The target was a DUF4352 domain-containing protein from Bacillaceae: MKKLLLILLAAIFVAGCSDNGEDTNSEPSENEGTSETETEDENTETENEKKAIYQIGETADITSDVYGFPYQVTVNSFELTTESVDGLSLEDLNYSAEEGARFAVANVTIKNTGDSSFVPQDKISAQLFLENEYDLPSEDDTFKERYEELAPGDEITGNLVYTDSYFYENEVVYLTYEAEAIDDETKFELPIQEE

The starting design was a helical minibinder of 86 residues: MSEREREREREREREEQAERYLERLEELLERAKALFERDLAALEAALKTQNPKKVANAIKKLEKGYKDSMKNIDDLMAAVIARNKQ

In silico complex, binder last:
Amino acid sequence: MKKLLLILLAAIFVAGCSDNGEDTNSEPSENEGTSETETEDENTETENEKKAIYQIGETADITSDVYGFPYQVTVNSFELTTESVDGLSLEDLNYSAEEGARFAVANVTIKNTGDSSFVPQDKISAQLFLENEYDLPSEDDTFKERYEELAPGDEITGNLVYTDSYFYENEVVYLTYEAEAIDDETKFELPIQEE
Amino acid sequence: MSEREREREREREREEQAERYLERLEELLERAKALFERDLAALEAALKTQNPKKVANAIKKLEKGYKDSMKNIDDLMAAVIARNKQ
């Protein structure tokens, strides 16, 4: 409904006015990368069609919908765990493993296949989609290399960590890049294993 | 294929693209609402523990989820604007 859109915009407007005067936000990466987005996606060596869904171990060629730069992502492994990851624990986040909480950990490699540097955390959004309701952002305190500038041809590898108490209610979740794109999102299928 | 046929096809594609943009925006808004409600419920539970550290962590999670959701919506709107200029 058009009225629903207006109501949601008003709610966002009000919530946006509740500012960050609380000092609780972790420092976002500052403006170090350039926003030099070139619209030319050149030299992308693609076969016929991009896959609709990628599997663990496969490499996806991706173009940023908003910024135009090309990059590659490979999901190297995926697991659920109650153990600390990169120094982050469930207890730190006020979660209880006994109540079902788990970290979902996707080890990924990101490669800059373009000709300009960028900061992955600033320009790439990696959302974890659950089967029946919503997507989760990754935790900020892992995979520190994504907060540094990534030069052309370079790659980084690290853990994307997602936290939820209901992962086992899903048979599969999807790590999704460019989720805001209309036609160009890239999904990796991540099966949920039973303990 | 004639020029008129090409123009008709492009017009139809723009209309289909606009509809997909609206559907995607509605999906993102619904997902943002669901995440916010879940994080708010977690904050309410943390408040009942009267543990200041648990409350602070729940607030941080709520703020992060809100900011991440708004960034995704902003990025979609920027992409829509850029593509509608073509």
């Amino acid at each position: 409904m058009k009225k629903l859109l207006l109501i949601l915009l008003a709610a966002i407007f009000v919530a946006g006015c509740s500012d960050n005067g609380e000092d609780t936000n972790s420092e976002p990466s500052e403006n170090e990368g350039t926003s030099e987005t070139e619209t030319e996606d050149e030299n992308t060596e693609t076969e016929n069609e991009k896959k609709a869904i990628y599997q663990i171990g496969e490499t996806a060629d991706i173009t940023s919908d908003v910024y135009g730069f090309p990059y590659q992502v490979t999901v190297n492994s995926f697991e659920l765990t109650t153990e600390s990851v990169d120094g982050l624990s469930l207890e730190d986040l006020n979660y209880s493993a006994e109540e079902g909480a788990r970290f979902a950990v996707a080890n990924v490699t990101i490669k800059n296949t373009g000709d300009s540097s960028f900061v992955p955390q600033d320009k790439i959004s990696a959302q974890l989609f659950l089967e029946n309701e919503y997507d989760l952002p990754s935790e900020d305190d892992t995979f520190k290399e994504r907060y540094e500038e990534l030069a052309p041809g370079d790659e980084i590898t690290g853990n994307l960590v997602y936290t939820d108490s209901y992962f086992y209610e899903n048979e599969v979740v999807y790590l999704t890049y460019e989720a805001e794109a209309i036609d160009d999102e890239t999904k990796f299928e991540l099966p949920i294993q039973e303990e | 294929m004639s020029e008129r046929e090409r123009e008709r096809e492009r017009e139809r594609e723009r209309e289909e693209q606009a509809e997909r943009y609206l559907e995607r925006l509605e999906e993102l808004l619904e997902r943002a609402k669901a995440l916010f409600e879940r994080d708010l419920a977690a904050l309410e539970a943390a408040l009942k523990t009267q543990n200041p550290k648990k409350v602070a962590n729940a607030i941080k999670k709520l703020e992060k989820g809100y900011k991440d959701s708004m960034k995704n919506i902003d990025d979609l709107m920027a992409a829509v604007i850029a593509r509608n200029k073509q």

The site on the target was largely acidic, with aromatic and aliphatic side chains among the charges. It included the strand residues Q127, F129 and E133 to L136, the loop from P137 to D140, and the stretch from A179 to E185, along with V66, Y95, D164 and Y166. All structures and effects here came from computation, with nothing measured by experiment. The starting design could not be placed on the target with confidence.

The first candidate carried D68M, in the binder's second helix, and in a word its predicted binding was better, by a large margin. The binder now took up a defined position, with M68 lying against the target's Q127, D135, L136 and P137. An aspartate there would probably have been repelled by D135, whereas methionine offered a flexible, uncharged surface suited to leucine and proline. This became the best design so far.

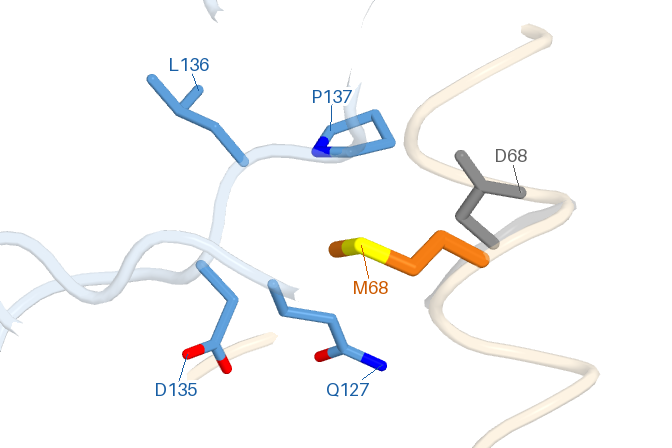
D68M beside the target's Q127, D135, L136 and P137, with the old side chain in gray, the new one in orange and target residues in blue. The close-ups each come from a single predicted structure, whose polar contacts are dashed; the text follows the consensus of the predictions, so the two can differ.

What L28F and A34L did together, basically, was reduce predicted binding. Both sat in the first helix. F28 kept the leucine's contact with the target's E180 and added A179, while L34 reached E133 as well as Y134. The pose shifted, perhaps to accommodate the bulk, but the added contacts did not explain the decline. The pair was dropped.

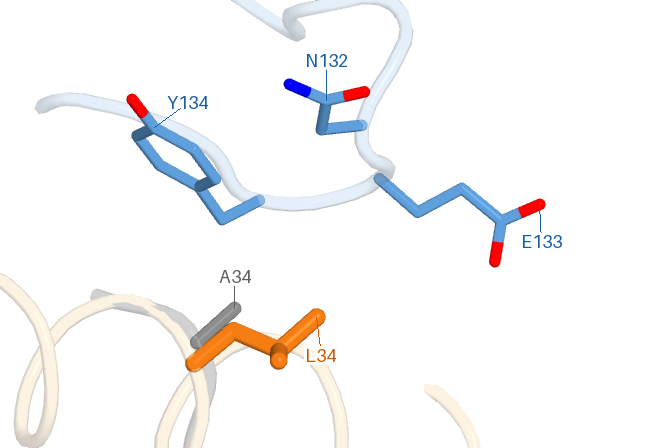
A34L near the target's N132, E133 and Y134, with the old binder laid onto the new pose.

The variant with K33V and M68K was predicted to be a far weaker binder than the best design so far. The complex could no longer be modelled reliably. K33 had made no lasting contact, so the likelier cause was the loss of methionine from the target's L136 and P137. With both aspartate and lysine faring poorly, position 68 seemed to need a nonpolar side chain despite the target's nearby D135. M68 stayed.

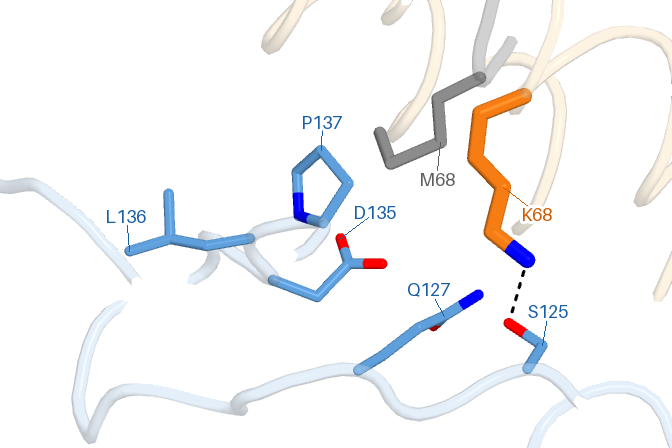
M68K with the target's S125, Q127, D135, L136 and P137.

Summed up in a word, the predicted effect of A34V with K54P was neutral. V34 touched the target's E133 in addition to Y134. In the second helix, K54 had only grazed the target's N94 and E99, and proline rested against N94. Proline usually disturbs a helix, but no net cost appeared here. Neither replacement was kept.

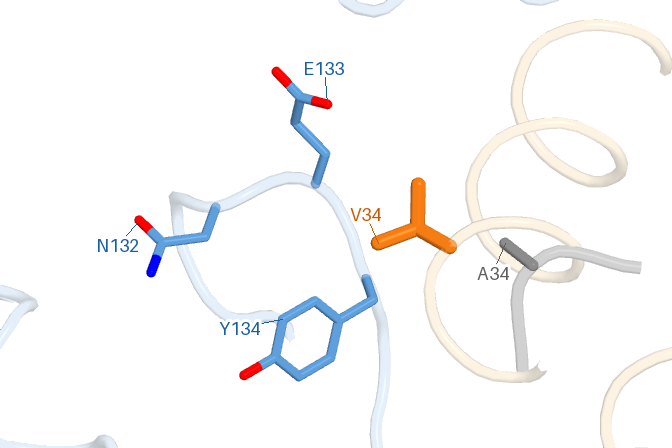
A34V beside the target's N132, E133 and Y134.

R20Q essentially left predicted binding as it was. Glutamine lay against the target's I182 as arginine had, although the pose moved and the binder's R38 lost touch with the target's Y166. The contact at position 20 apparently relied on the side chain's carbon stem more than its charge. Arginine was retained.

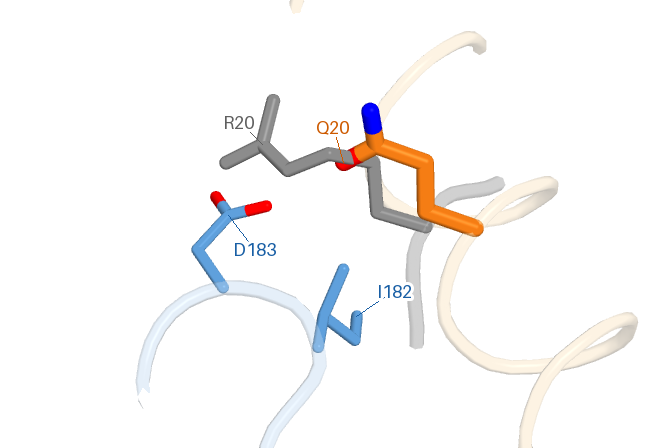
R20Q next to the target's I182 and D183.

The candidate combining R20W and D75E was a much weaker binder in the prediction. W20 still met the target's I182, and E75 kept the contact with V66 while leaving the like-charged E180. In the shifted pose, the binder's R31 paired with E180 and its K71 hydrogen-bonded to Q121 and S125. However, the salt bridges from the binder's R24 to E185 and from K64 to D140 broke, and R38 left Y166. Those losses probably outweighed the gains, and the candidate was discarded.

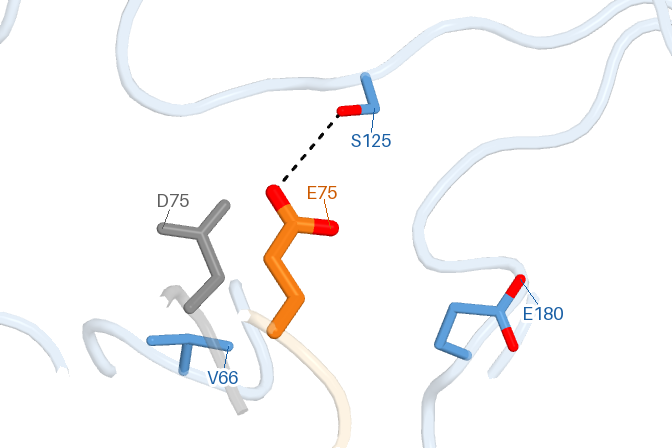
D75E among the target's V66, S125 and E180.

For R20P with L28P, the word for the predicted outcome was worse. P20 no longer held the target's I182, and P28 scarcely reached E180. The binder's R24 lost its links to A179 and E185, and N72 its hydrogen bond to Q127, although R31 and N72 found E180. Prolines cannot donate backbone hydrogen bonds, so they may have distorted this part of the first helix. They were not carried forward.

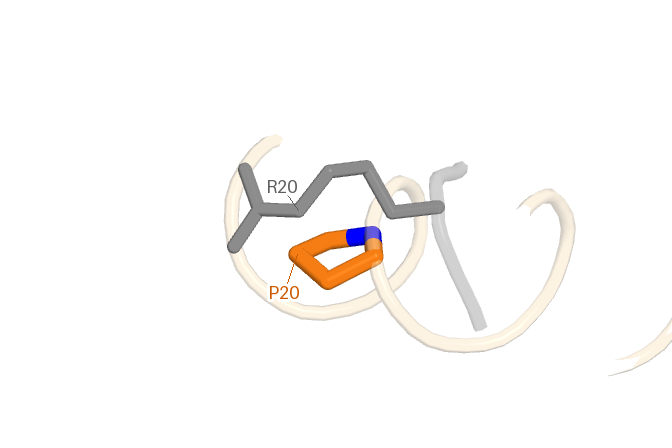
R20P, with the old binder laid onto the new pose and no target residue close enough to draw.

The effect of L29I and R31E was to lower predicted binding. R31 had rested on the target's F129 and formed a salt bridge with D135. Glutamate gave up both and put a negative charge beside D135, a plausible cause of the decline. I29 also lost the leucine's contact with the target's A10, so the blame could not be assigned cleanly. The best design so far was unchanged.

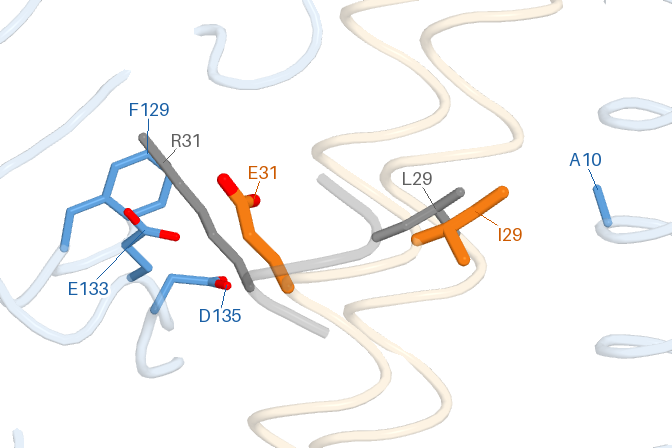
R31E and L29I with the target's A10, F129, E133 and D135, the old binder laid onto the new pose.

The variant carrying R24K and A34N was predicted to bind more strongly than the best design so far. K24 kept the salt bridge to the target's E185 and the hydrogen bond to the backbone of A179, and it gave up the bond to A181 while settling against E180 and I182. N34 traded alanine's contact with Y134 for a hydrogen bond to the backbone of E133, which a nonpolar side chain could not offer. Either could have supplied the gain, which came even though the binder's R83 parted from D65 and its E27 neared the like-charged E185. Both were carried forward.

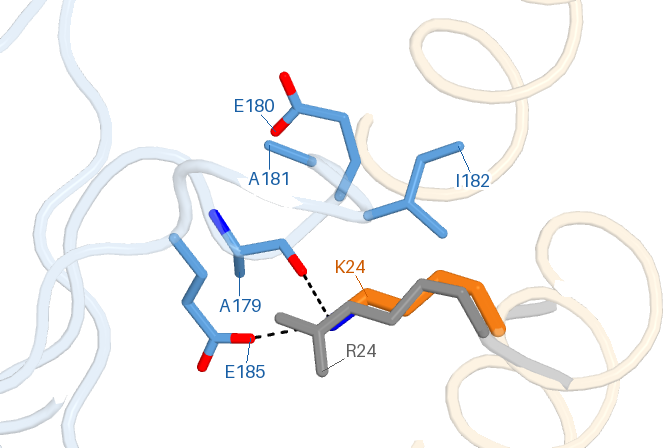
R24K along the target's A179 to I182 and E185, with the old binder laid onto the new pose.

K24Y with L29V came out, in short, far worse in predicted binding. Tyrosine still bonded to the backbone of the target's A179 and lay along E180 and I182, but it met E185 with a hydrogen bond in place of a salt bridge. The binder's L28 also came off E180. Since position 29 made no steady contact before or after, the loss of positive charge at 24 was the more likely cause. K24 and L29 remained.

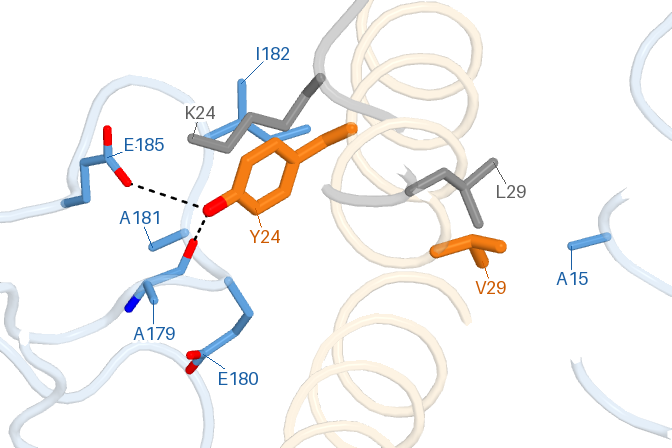
K24Y and L29V with the target's A15, A179 to I182 and E185.

What R14Q and E63L did was leave predicted binding about where it had been. Neither position engaged the target with its old or new side chain. A shift in pose brought the binder's N34 against E133 and its R31 near the like-charged K187, with no evident net effect. The replacements were set aside.

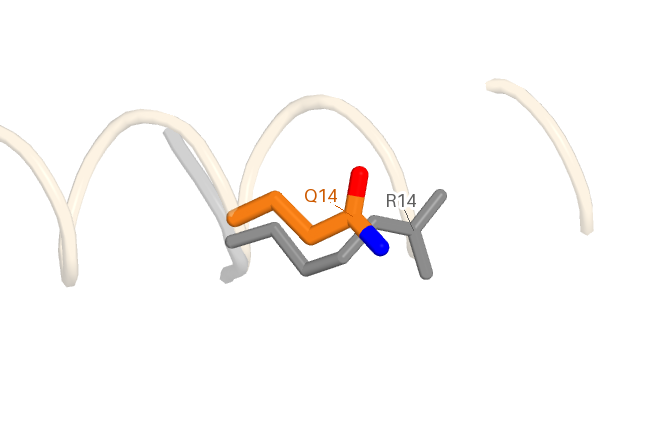
R14Q, with the old binder laid onto the new pose and no target residue near enough to show.

The K64L and I73H variant was modelled as a weaker binder than the best design so far. K64 had lain across the target's P137, bonded to the backbone of S138 and paired with D140. Leucine preserved only the contact with P137, suggesting that this loop needed the amine as well as the carbon chain. H73 picked up the target's G16, but the binder's K24 lost its bridge to E185, N34 its bond to E133 and L35 its contact with Y134. Neither replacement was adopted.

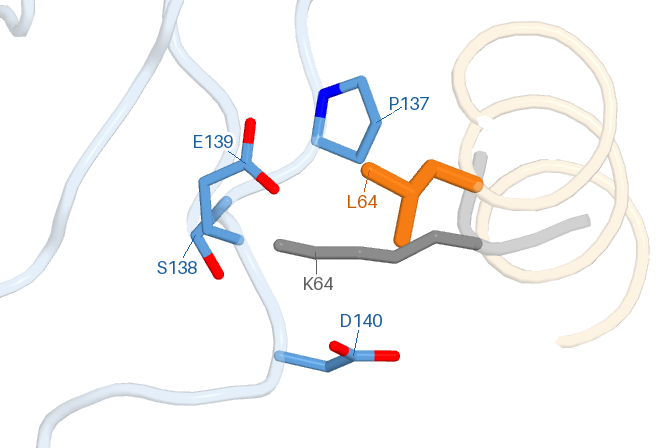
K64L against the target's P137, S138, E139 and D140.

One word for the predicted effect of E15S would be neutral. Neither glutamate nor serine made a lasting contact from this early part of the first helix. The binder's N57 came against the target's N94 as the pose moved, without apparent benefit, and E15 was kept.

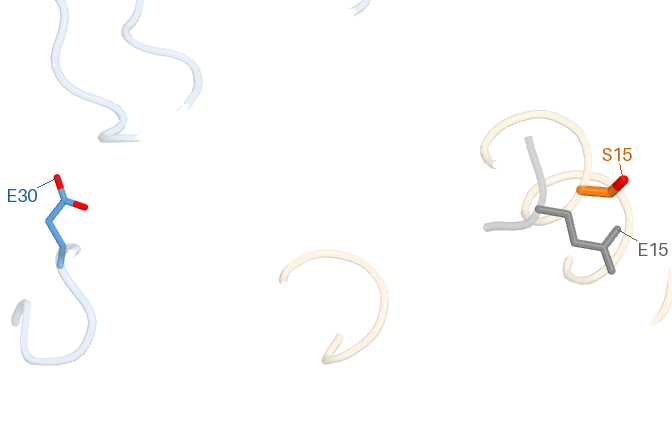
E15S with the target's E30.

Together, R38I and K61I sharply reduced predicted binding. R38 had hydrogen-bonded to the target's Y134, rested against Y134 and Y166, and formed a salt bridge with D164. Isoleucine retained only a nonpolar contact with Y134. I61 likewise touched the target's Y95 but could not make the lysine's hydrogen bond. The binder's K24, N34 and K64 also lost polar links to E185, E133 and D140. Nonpolar contact alone seemed a poor substitute around these tyrosines, and the pair was rejected.

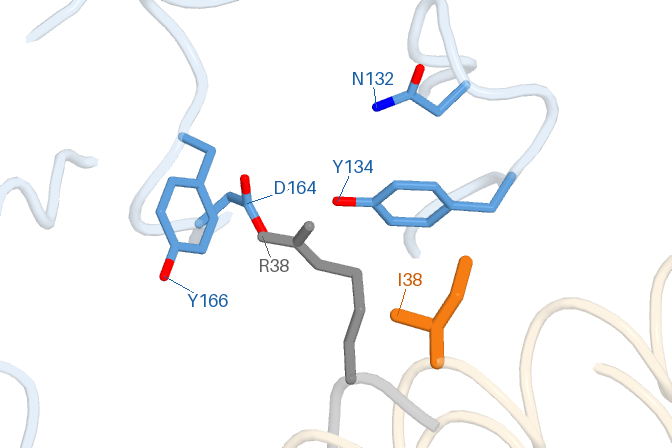
R38I beside the target's N132, Y134, D164 and Y166.

The candidate with R38H and A82K was a stronger predicted binder than the best design so far. Histidine kept the hydrogen bond to the target's Y134 and the contacts with Y134 and Y166, and it held D164 by a hydrogen bond instead of a salt bridge. A full positive charge therefore seemed unnecessary at 38 if hydrogen bonding survived. Near the end of the second helix, K82 reached the backbone of the target's V66, where alanine had made no steady contact. Their contributions were not separated, and both went forward.

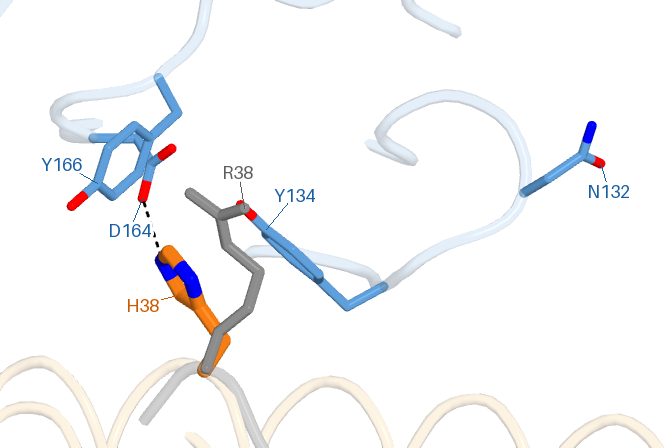
R38H beside the target's N132, Y134, D164 and Y166.

R6N was, in a word, neutral for predicted binding. Position 6 had no steady partner on the target as either residue. The binder's N34 lost a side contact with E133 as the pose shifted, at no clear cost. R6 stayed in place.

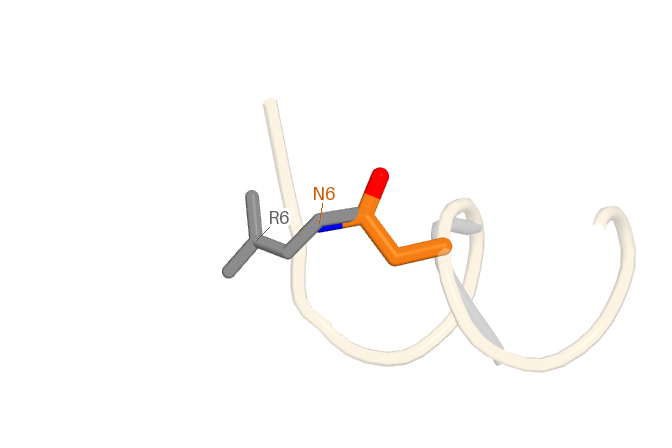
R6N, with the old binder laid onto the new pose and no target residue within drawing distance.

What E16P and K60R did, basically, was boost predicted binding. K60 had lacked a stable partner, but arginine, with its longer reach and broad charged tip, formed a salt bridge with the target's E139. P16, like the glutamate before it, made no steady contact. In the new pose, the binder's R31 also paired with E185 and N57 met Y95, while K61 lost its bond to Y95. The new salt bridges were a plausible source of the gain, though proline might have helped by reshaping the helix. Both replacements were kept.

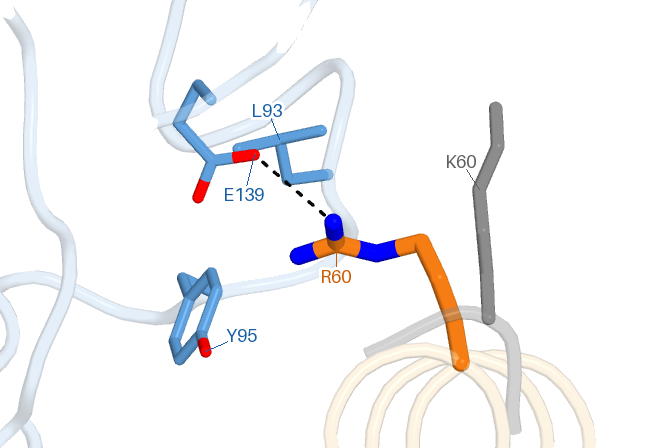
R60 replacing K60 (K60R) near the target's L93, Y95 and E139.

The variant with E63D and K82I was about level with the best design so far in predicted binding. Position 63 remained free of steady contacts. By now K82 only brushed the target's V66, and isoleucine did the same, so the lysine's earlier hydrogen bond did not appear essential. Neither replacement was taken up.

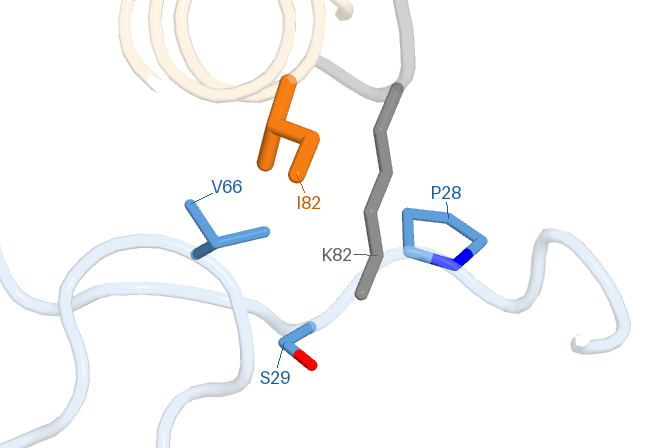
K82I with the target's P28, S29 and V66.

The best design overall carried E16P, R24K, A34N, R38H, K60R, D68M and A82K. It had a confidently modelled interface and was predicted to bind far better than the start: MSEREREREREREREPQAERYLEKLEELLERAKNLFEHDLAALEAALKTQNPKKVANAIRKLEKGYKMSMKNIDDLMAAVIKRNKQ

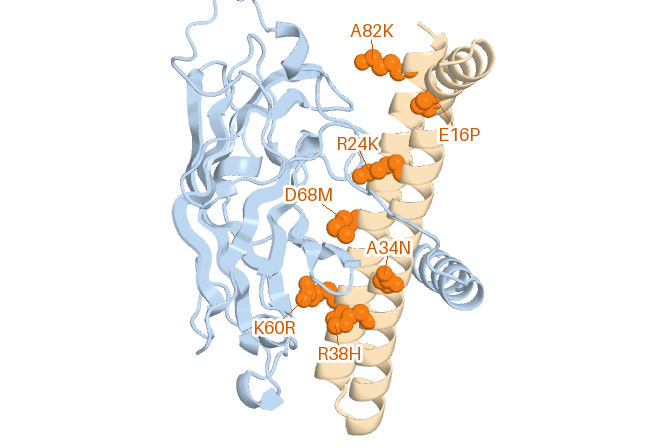
The whole final complex, with the target in pale blue, the binder in pale orange and side chains that differ from the start as orange spheres.

For this target, the predictions favored a nonpolar anchor surrounded by positive charges and hydrogen-bonding groups. The clearest preference was for methionine at binder position 68, against the target's L136 and P137. Around it, the binder's K24 paired with E185, R31 with D135 and E185, R60 with E139, and K64 with D140, while K61 reached D164 in the final model. At the target's E133, Y134, D164 and Y166, the favored design offered asparagine at 34 for a backbone hydrogen bond and histidine at 38 for both ring contact and hydrogen bonding. The binder's R20, Y21 and L76 covered the target's I182, and L28 and L35 lay against E180 and Y134.

The predictions disfavored a charge at binder position 68, an acid at 31, loss of the positive charge at 24 or 64, isoleucines at 38 and 61, and prolines at 20 and 28. Extra bulk brought no gain even when it added contacts. Most of these preferences were inferred from paired replacements and so remained tentative for any single position. The replacements tried at positions 6, 14, 15 and 63, which had no steady contact with the target, made little predicted difference.